Minibinder variants against a bacterial GIY-YIG domain protein

The binder covered a surface of a bacterial GIY-YIG domain-containing protein made of largely nonpolar strand residues, bordered by helices and loops bearing charged side chains. It was an 81-residue minibinder that faced this surface with its second and third helices. All structures and binding outcomes were computed, and none was checked by experiment.

Target sequence: MERGGWTYIMTNKPRGVLYIGVTAHLAARVAQHREGLGSAFCRRYNLQRLVLAEPHSSIEEAIAREKALKAWKRAWKVALIEKVNPCWHDLADDIGLAS

Starting binder: MSDNEKAEAAIARLESERDAVEEAKESGANAKKMGKMHKKVLKSFGKISAKGPLSRKQYVRMLDIMLRVDELVDEVIEREQ

Backbone model:
Amino acid sequence: MERGGWTYIMTNKPRGVLYIGVTAHLAARVAQHREGLGSAFCRRYNLQRLVLAEPHSSIEEAIAREKALKAWKRAWKVALIEKVNPCWHDLADDIGLAS
Amino acid sequence: MSDNEKAEAAIARLESERDAVEEAKESGANAKKMGKMHKKVLKSFGKISAKGPLSRKQYVRMLDIMLRVDELVDEVIEREQ
């Protein structure tokens, strides 16, 4: 029996630089990114907006999705985001982050 | 029935699925059963997302539902360790 996992996308601005990540604990990981503790890449480009999150039944499935998305053309990633978040709002401000 | 009304009804059903996960946990469901329920909720999440479009508030509400389901599943896994 495995914990669930999340594949997520951070950016700095609408149609900006995209970072694709995986985590078992979305709220904590997004908080790390917003404090500049997420990754050197995210820190360098100030990627603090959570613009897409996809839940999975396991971290293994989340990793597989991350790998697939990293291979996608940029236009496909942009289209995926815009299907569910057309205005590129930072979803972290709105999701329940209390634990 | 507008697309917005259809999305709201589907999200309300997703909320009911989350509530069922919570009730199962409170009733002593094991990690195997919780995992099956989690996959079913994920399938429902996927169907709603695929139909789109969703407003920002609708999408956030769906994410919050799934975060709660994750928490419930994790608590059962930890209880069994």

Each mutant was made from, and compared with, the working design, meaning the best up to that point. Edited positions belong to the binder, and the partners they touched belong to the target.

1. G46L+D74M changed a helix 2 glycine with no stable target contact and a helix 3 aspartate that formed a salt bridge with target R3. The mutant greatly underperformed in silico and was dropped. It could not be placed reliably on the target. Losing the charge pair was a plausible cause, although neither edit was tested alone.

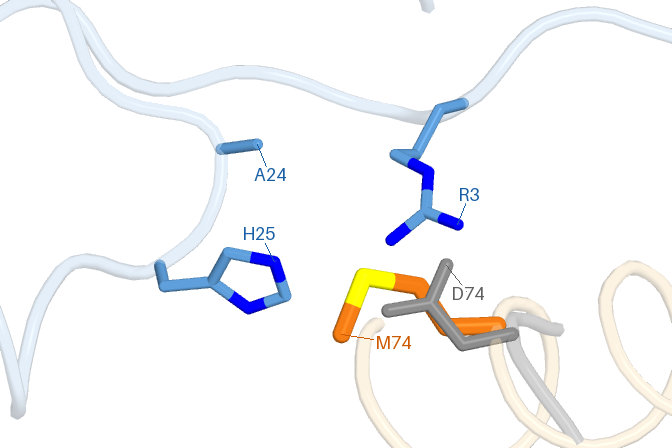
D74M beside target R3, A24 and H25, with the old side chain gray, the new one orange and target residues blue. Throughout, dashed lines are the polar contacts of just the one model drawn; the text counts only contacts that most of the models share.

2. G46L+S49L put leucines at the same glycine and at a helix 2 serine that grazed target K83. Predicted binding was stronger, and this became the working design. L46 made no stable contact, and L49 only brushed K83 and V84. Binder H38 gained contact with S57 and binder R56 with L91, while a backbone hydrogen bond to K83 was lost. Leucine favors helices and may have steadied helix 2. The result also pointed to D74M as the likelier liability in mutant 1.

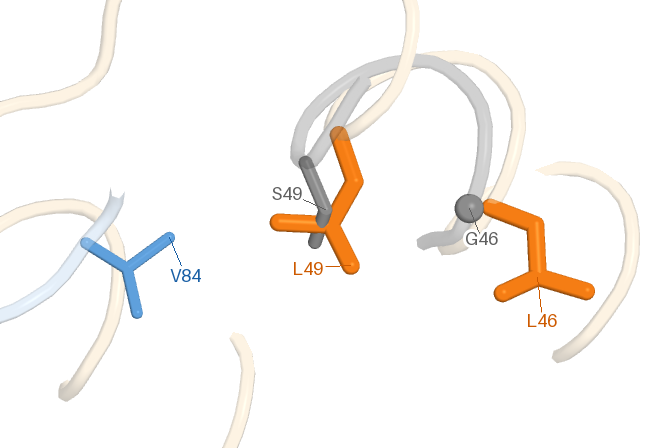
G46L+S49L with target V84.

3. F45Y+D64K altered a helix 2 ring resting on target P55 and a helix 3 aspartate that touched I95 and hydrogen-bonded to the G96 backbone. The pair was computed to be favorable and was carried forward. Y45 still met P55 and K64 still met I95, but the G96 bond was gone. These contacts did not explain the gain.

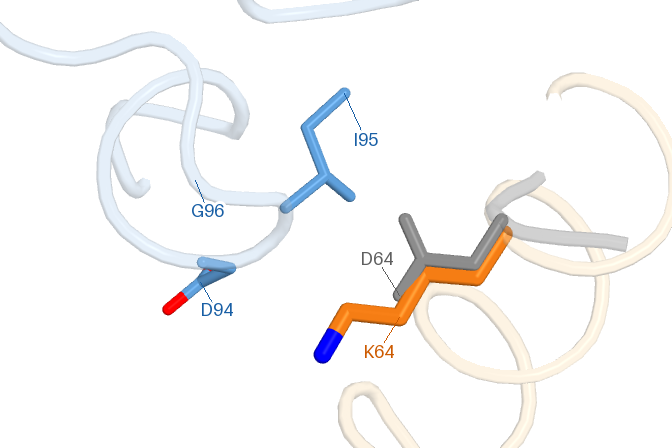
D64K near target D94, I95 and G96.

4. G35L+L42A, both in helix 2, enlarged a glycine with no regular partner and shortened a leucine lying across target P55, H56 and S57. The mutant outperformed the working design in silico and replaced it. L35 reached M1 and R3, while A42 kept only P55. Binder H38 now met R3, and binder Y45 gained contact with W6 and a hydrogen bond to the A53 backbone, though helix 3 lost some contacts. The added leucine may have anchored the target's N-terminus while the alanine let helix 2 settle closer.

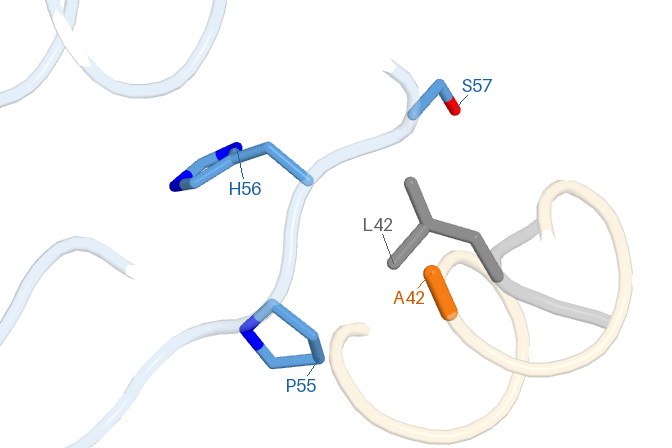
L42A opposite target P55, H56 and S57.

5. M66F+D70E changed two helix 3 residues: a methionine against target W6 and P55, and an aspartate with a salt bridge to R3 and a hydrogen bond to W6. Predicted binding was much weaker, and neither edit was kept. Both new residues retained those partners, but binder L67 lost W6. A rigid ring and a longer acid may have crowded the tryptophan.

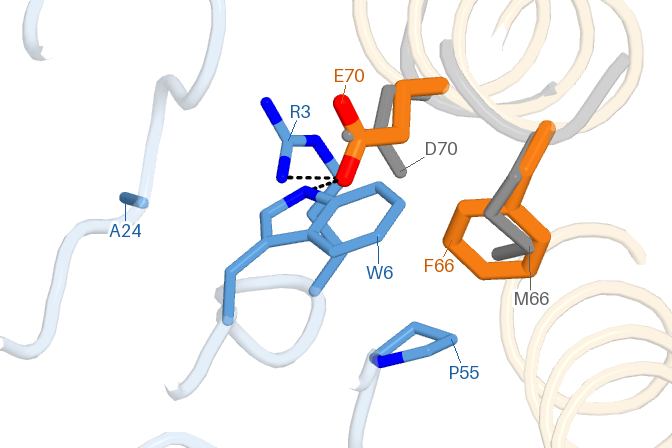
M66F+D70E among target R3, W6, A24 and P55.

6. L35K+H38K placed lysines where the leucine had touched target M1 and R3, and the histidine R3 and G4. The pair was predicted to be strongly deleterious and was discarded. K35 merely skimmed E2 and K38 skimmed G4, while binder D70 lost its salt bridge to R3. Added positive charge probably suited the arginine's surroundings poorly.

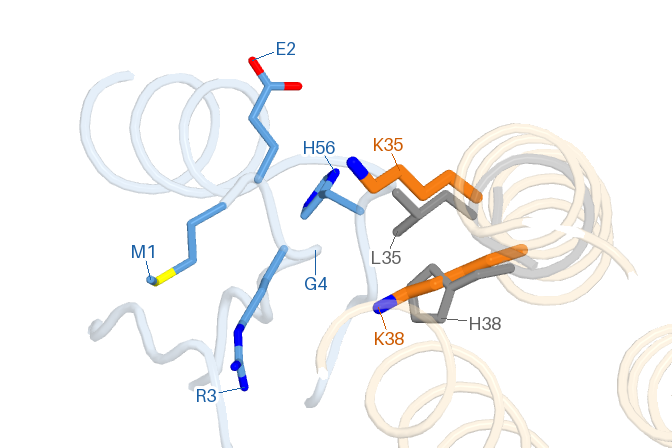
L35K+H38K near target M1, E2, R3 and G4.

7. L54V+D70E altered a loop leucine, which lay against target V84 and shared a backbone hydrogen bond with it, and the aspartate linking R3 and W6. This was computed to be highly unfavorable, so the working design stood. V54 lost the hydrogen bond and only brushed K83 and V84. E70 bonded to W6 and H25 but left R3, suggesting that two separate anchors had loosened.

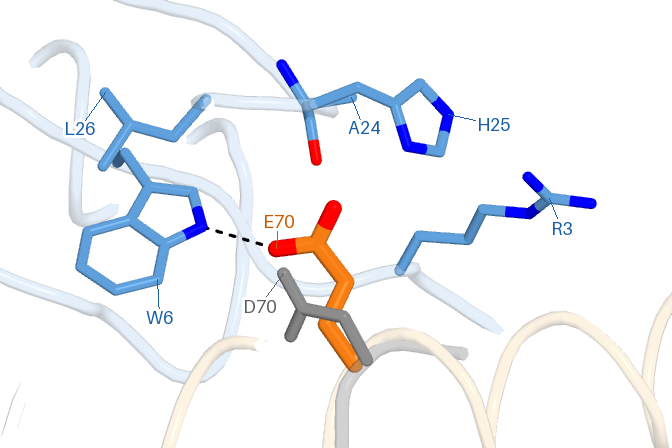
D70E with target R3, W6 and H25.

8. A31V+D74E enlarged a helix 2 alanine that grazed target M1 and lengthened an aspartate paired with R3. Predicted binding was weaker, and the edits were set aside. V31 had no lasting contact. E74 kept the salt bridge, but binder L35 and H38 both lost R3. The longer acid may have held the arginine in a less suitable position.

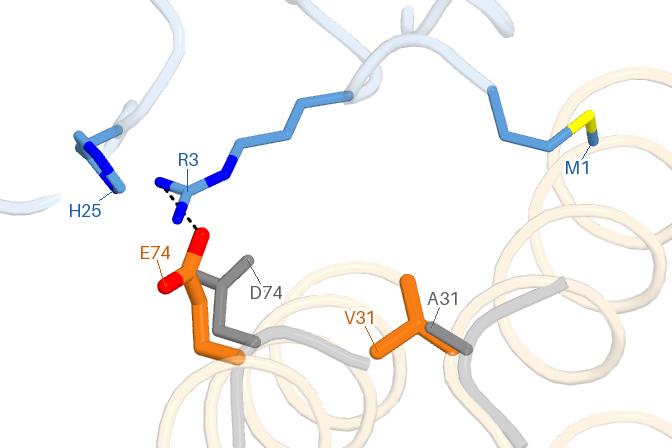
A31V+D74E with target M1, R3 and H25.

9. L35D+A42I replaced the leucine on target M1 and R3 and the alanine on P55. The mutant underperformed in silico by a wide margin and was dropped. D35 kept only M1, I42 shifted to H56 and S57, and binder Y45 lost both W6 and its bond to A53. Bulk at position 42 probably displaced the tyrosine, and aspartate offered less nonpolar surface at 35.

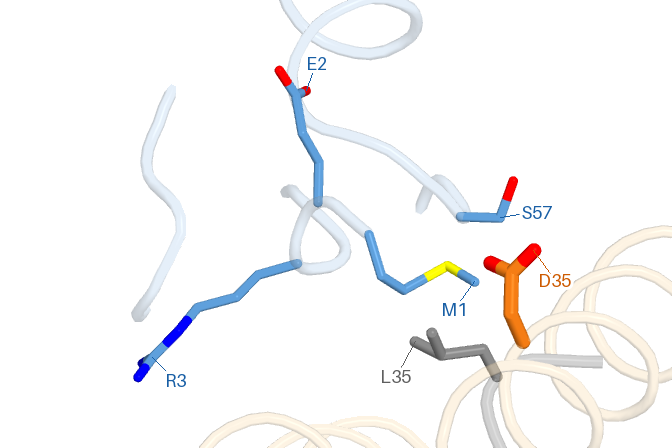
L35D near target M1, E2, R3 and S57.

10. P53Y+D70E changed a loop proline that touched target V84 and P86, along with the aspartate between R3 and W6. Predicted binding fell sharply, leaving the working design in place. Y53 found no stable partner, neighboring binder L54 lost its hold on V84, and E70 traded R3 for H25. The proline may have shaped the loop, but D70E had now appeared in three poorly ranked mutants and was also suspect.

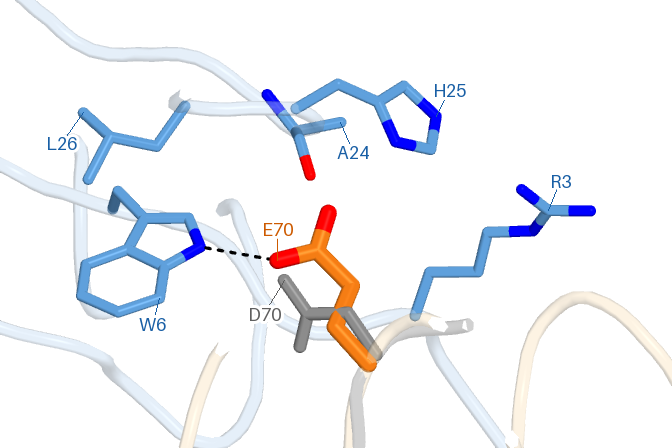
D70E beside target R3, W6, H25 and L26.

11. M66E+D74L put an acid at the methionine on target W6 and P55, and a nonpolar residue at the aspartate paired with R3. The combination was computed to be very unfavorable and was not retained. E66 stayed against W6 and P55, whereas L74 only grazed R3 and H25. Partly burying a charge and removing a salt bridge were both likely costs.

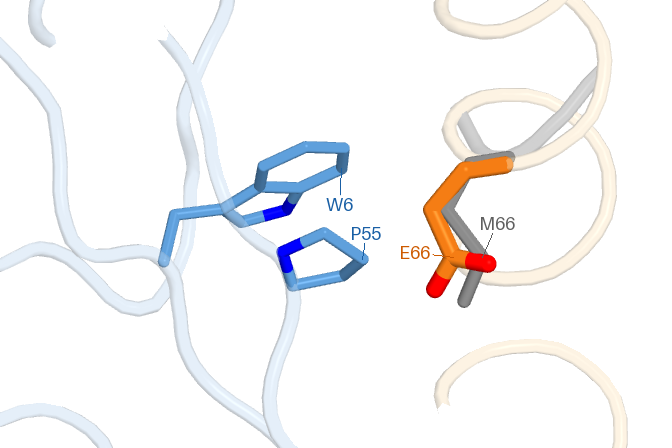
M66E against target W6 and P55.

12. H38K+A42L replaced the histidine on target R3 and G4 and returned the alanine on P55 to leucine. Much weaker predicted binding ruled this mutant out. K38 kept only a glancing contact with G4. L42 again spanned P55, H56 and S57, while binder Y45 lost W6 and the A53 bond. The same losses had accompanied isoleucine, supporting the inference that a small residue at 42 let the tyrosine engage.

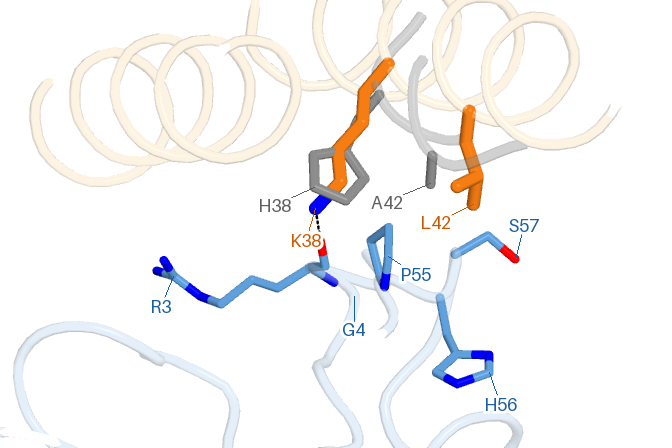
H38K+A42L with target R3, G4, P55, H56 and S57.

13. L63K+M66W changed a helix 3 leucine that met target W6, L91 and I95 and the methionine on W6 and P55. The edits were predicted to be severely deleterious and were discarded. No dependable binding arrangement emerged, so new contacts could not be assigned. A charge and a bulky ring probably fitted this nonpolar center poorly.

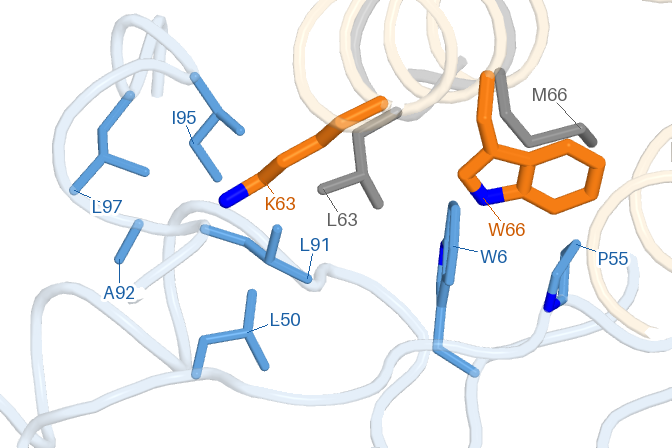
L63K+M66W laid onto the earlier design's pose, near target W6, P55, L91 and I95.

14. K32E+L49R, both in helix 2, reversed the charge of a lysine that brushed target M1 and replaced the leucine that by then rested on V84. The mutant fell far short in silico and was dropped. Both positions kept their partners, but binder L46 lost P55 and binder P53 lost V84 and P86. Arginine may have disturbed the nonpolar cluster around V84.

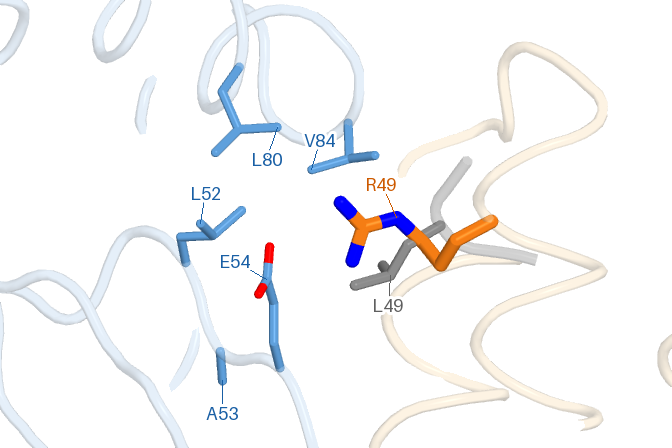
L49R near target L52, A53, E54, L80 and V84.

15. A31I+G52W enlarged the alanine that grazed target M1 and a loop glycine in light contact with K83 and V84. Predicted binding was far weaker, and the working design was unchanged. Neither new side chain engaged the target consistently, and the helix 2 contacts from H38 to R3, A42 to P55 and Y45 to W6 disappeared. Glycine permits unusual backbone angles, so replacing it may have reshaped the loop and shifted the binder.

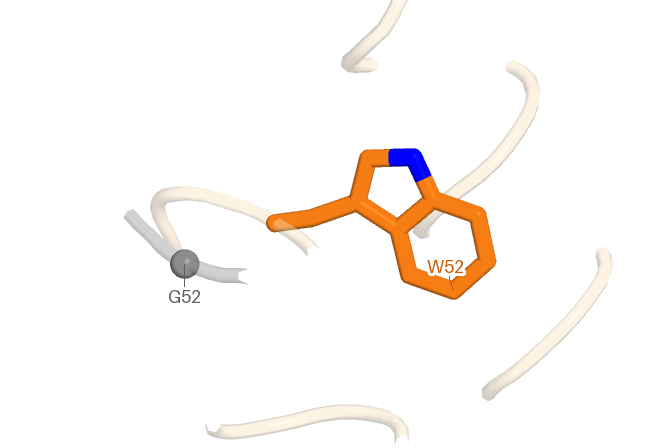
G52W with the old binder laid onto the new pose and no target residue close enough to draw.

16. H38N+K39H altered the histidine on target R3 and G4 and the adjacent lysine on S57. The pair was computed to be strongly unfavorable and was not kept. H39 added a hydrogen bond to S57, but N38 had no steady partner and binder L35 lost R3. As with lysine at 38, a poorer hold on the target's N-terminus was a likely contributor.

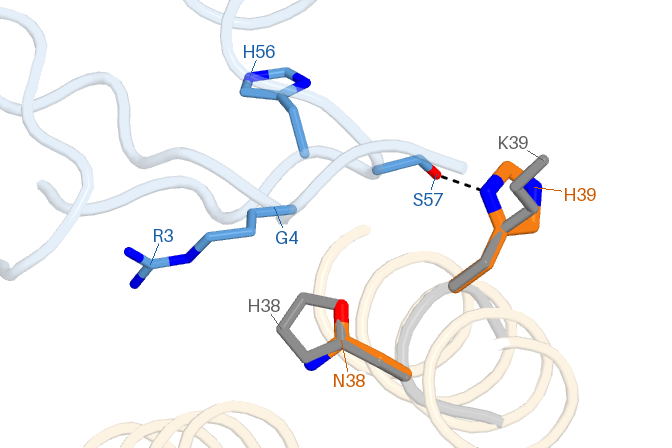
H38N+K39H with target R3, G4, H56 and S57.

17. Y45L+D74W replaced the tyrosine that touched target W6 and P55 and bonded to A53, together with the aspartate paired with R3. The mutant greatly underperformed in silico and was discarded. L45 retained only P55. W74 spread over R3, A24 and H25, but this broader contact apparently could not offset the missing salt bridge and hydrogen bond.

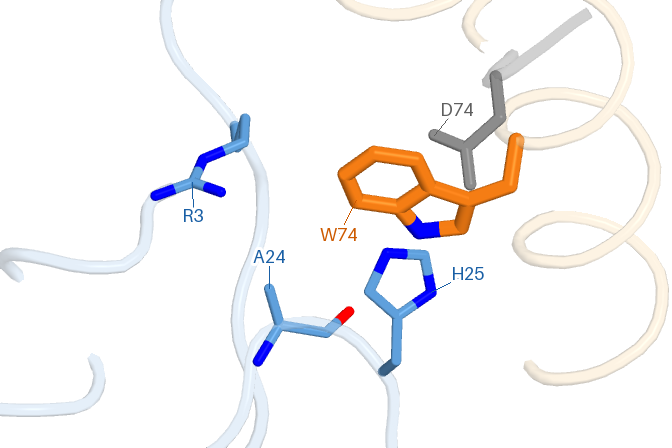
D74W against target R3, A24 and H25.

The best design overall was mutant 4, which carried G35L+L42A+F45Y+G46L+S49L+D64K. Its predicted binding was much stronger than that of the start, and its interface was modelled with confidence.

Final binder: MSDNEKAEAAIARLESERDAVEEAKESGANAKKMLKMHKKVAKSYLKILAKGPLSRKQYVRMLKIMLRVDELVDEVIEREQ

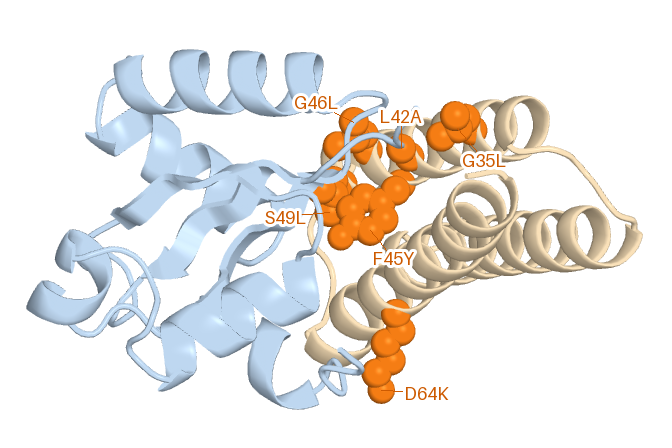
The final complex, with the target pale blue, the binder pale orange and side chains that differ from the start as orange spheres.

Because edits came in pairs, preferences at single positions remained inferences. At the center, the predictions favored uncharged, largely nonpolar cover for target W6, P55, L91 and I95, supplied by binder Y45, L46, Y59, V60, L63, M66 and L67. Both tyrosines also hydrogen-bonded to the target A53 backbone, Y45 apparently helped by a small residue at 42. Around target V84, they favored leucine at 49 and the binder's unaltered G52, P53 and L54 loop, with binder R56 pairing with target D94 nearby. Target R3 was best held by binder L35 and H38 together with the short acids D70 and D74. The predictions argued against charge at 35, 49, 63 or 66, lysine or asparagine at 38, bulk at 42 or 52, aromatic rings at 66, lengthening either aspartate, and removing the acid at 74.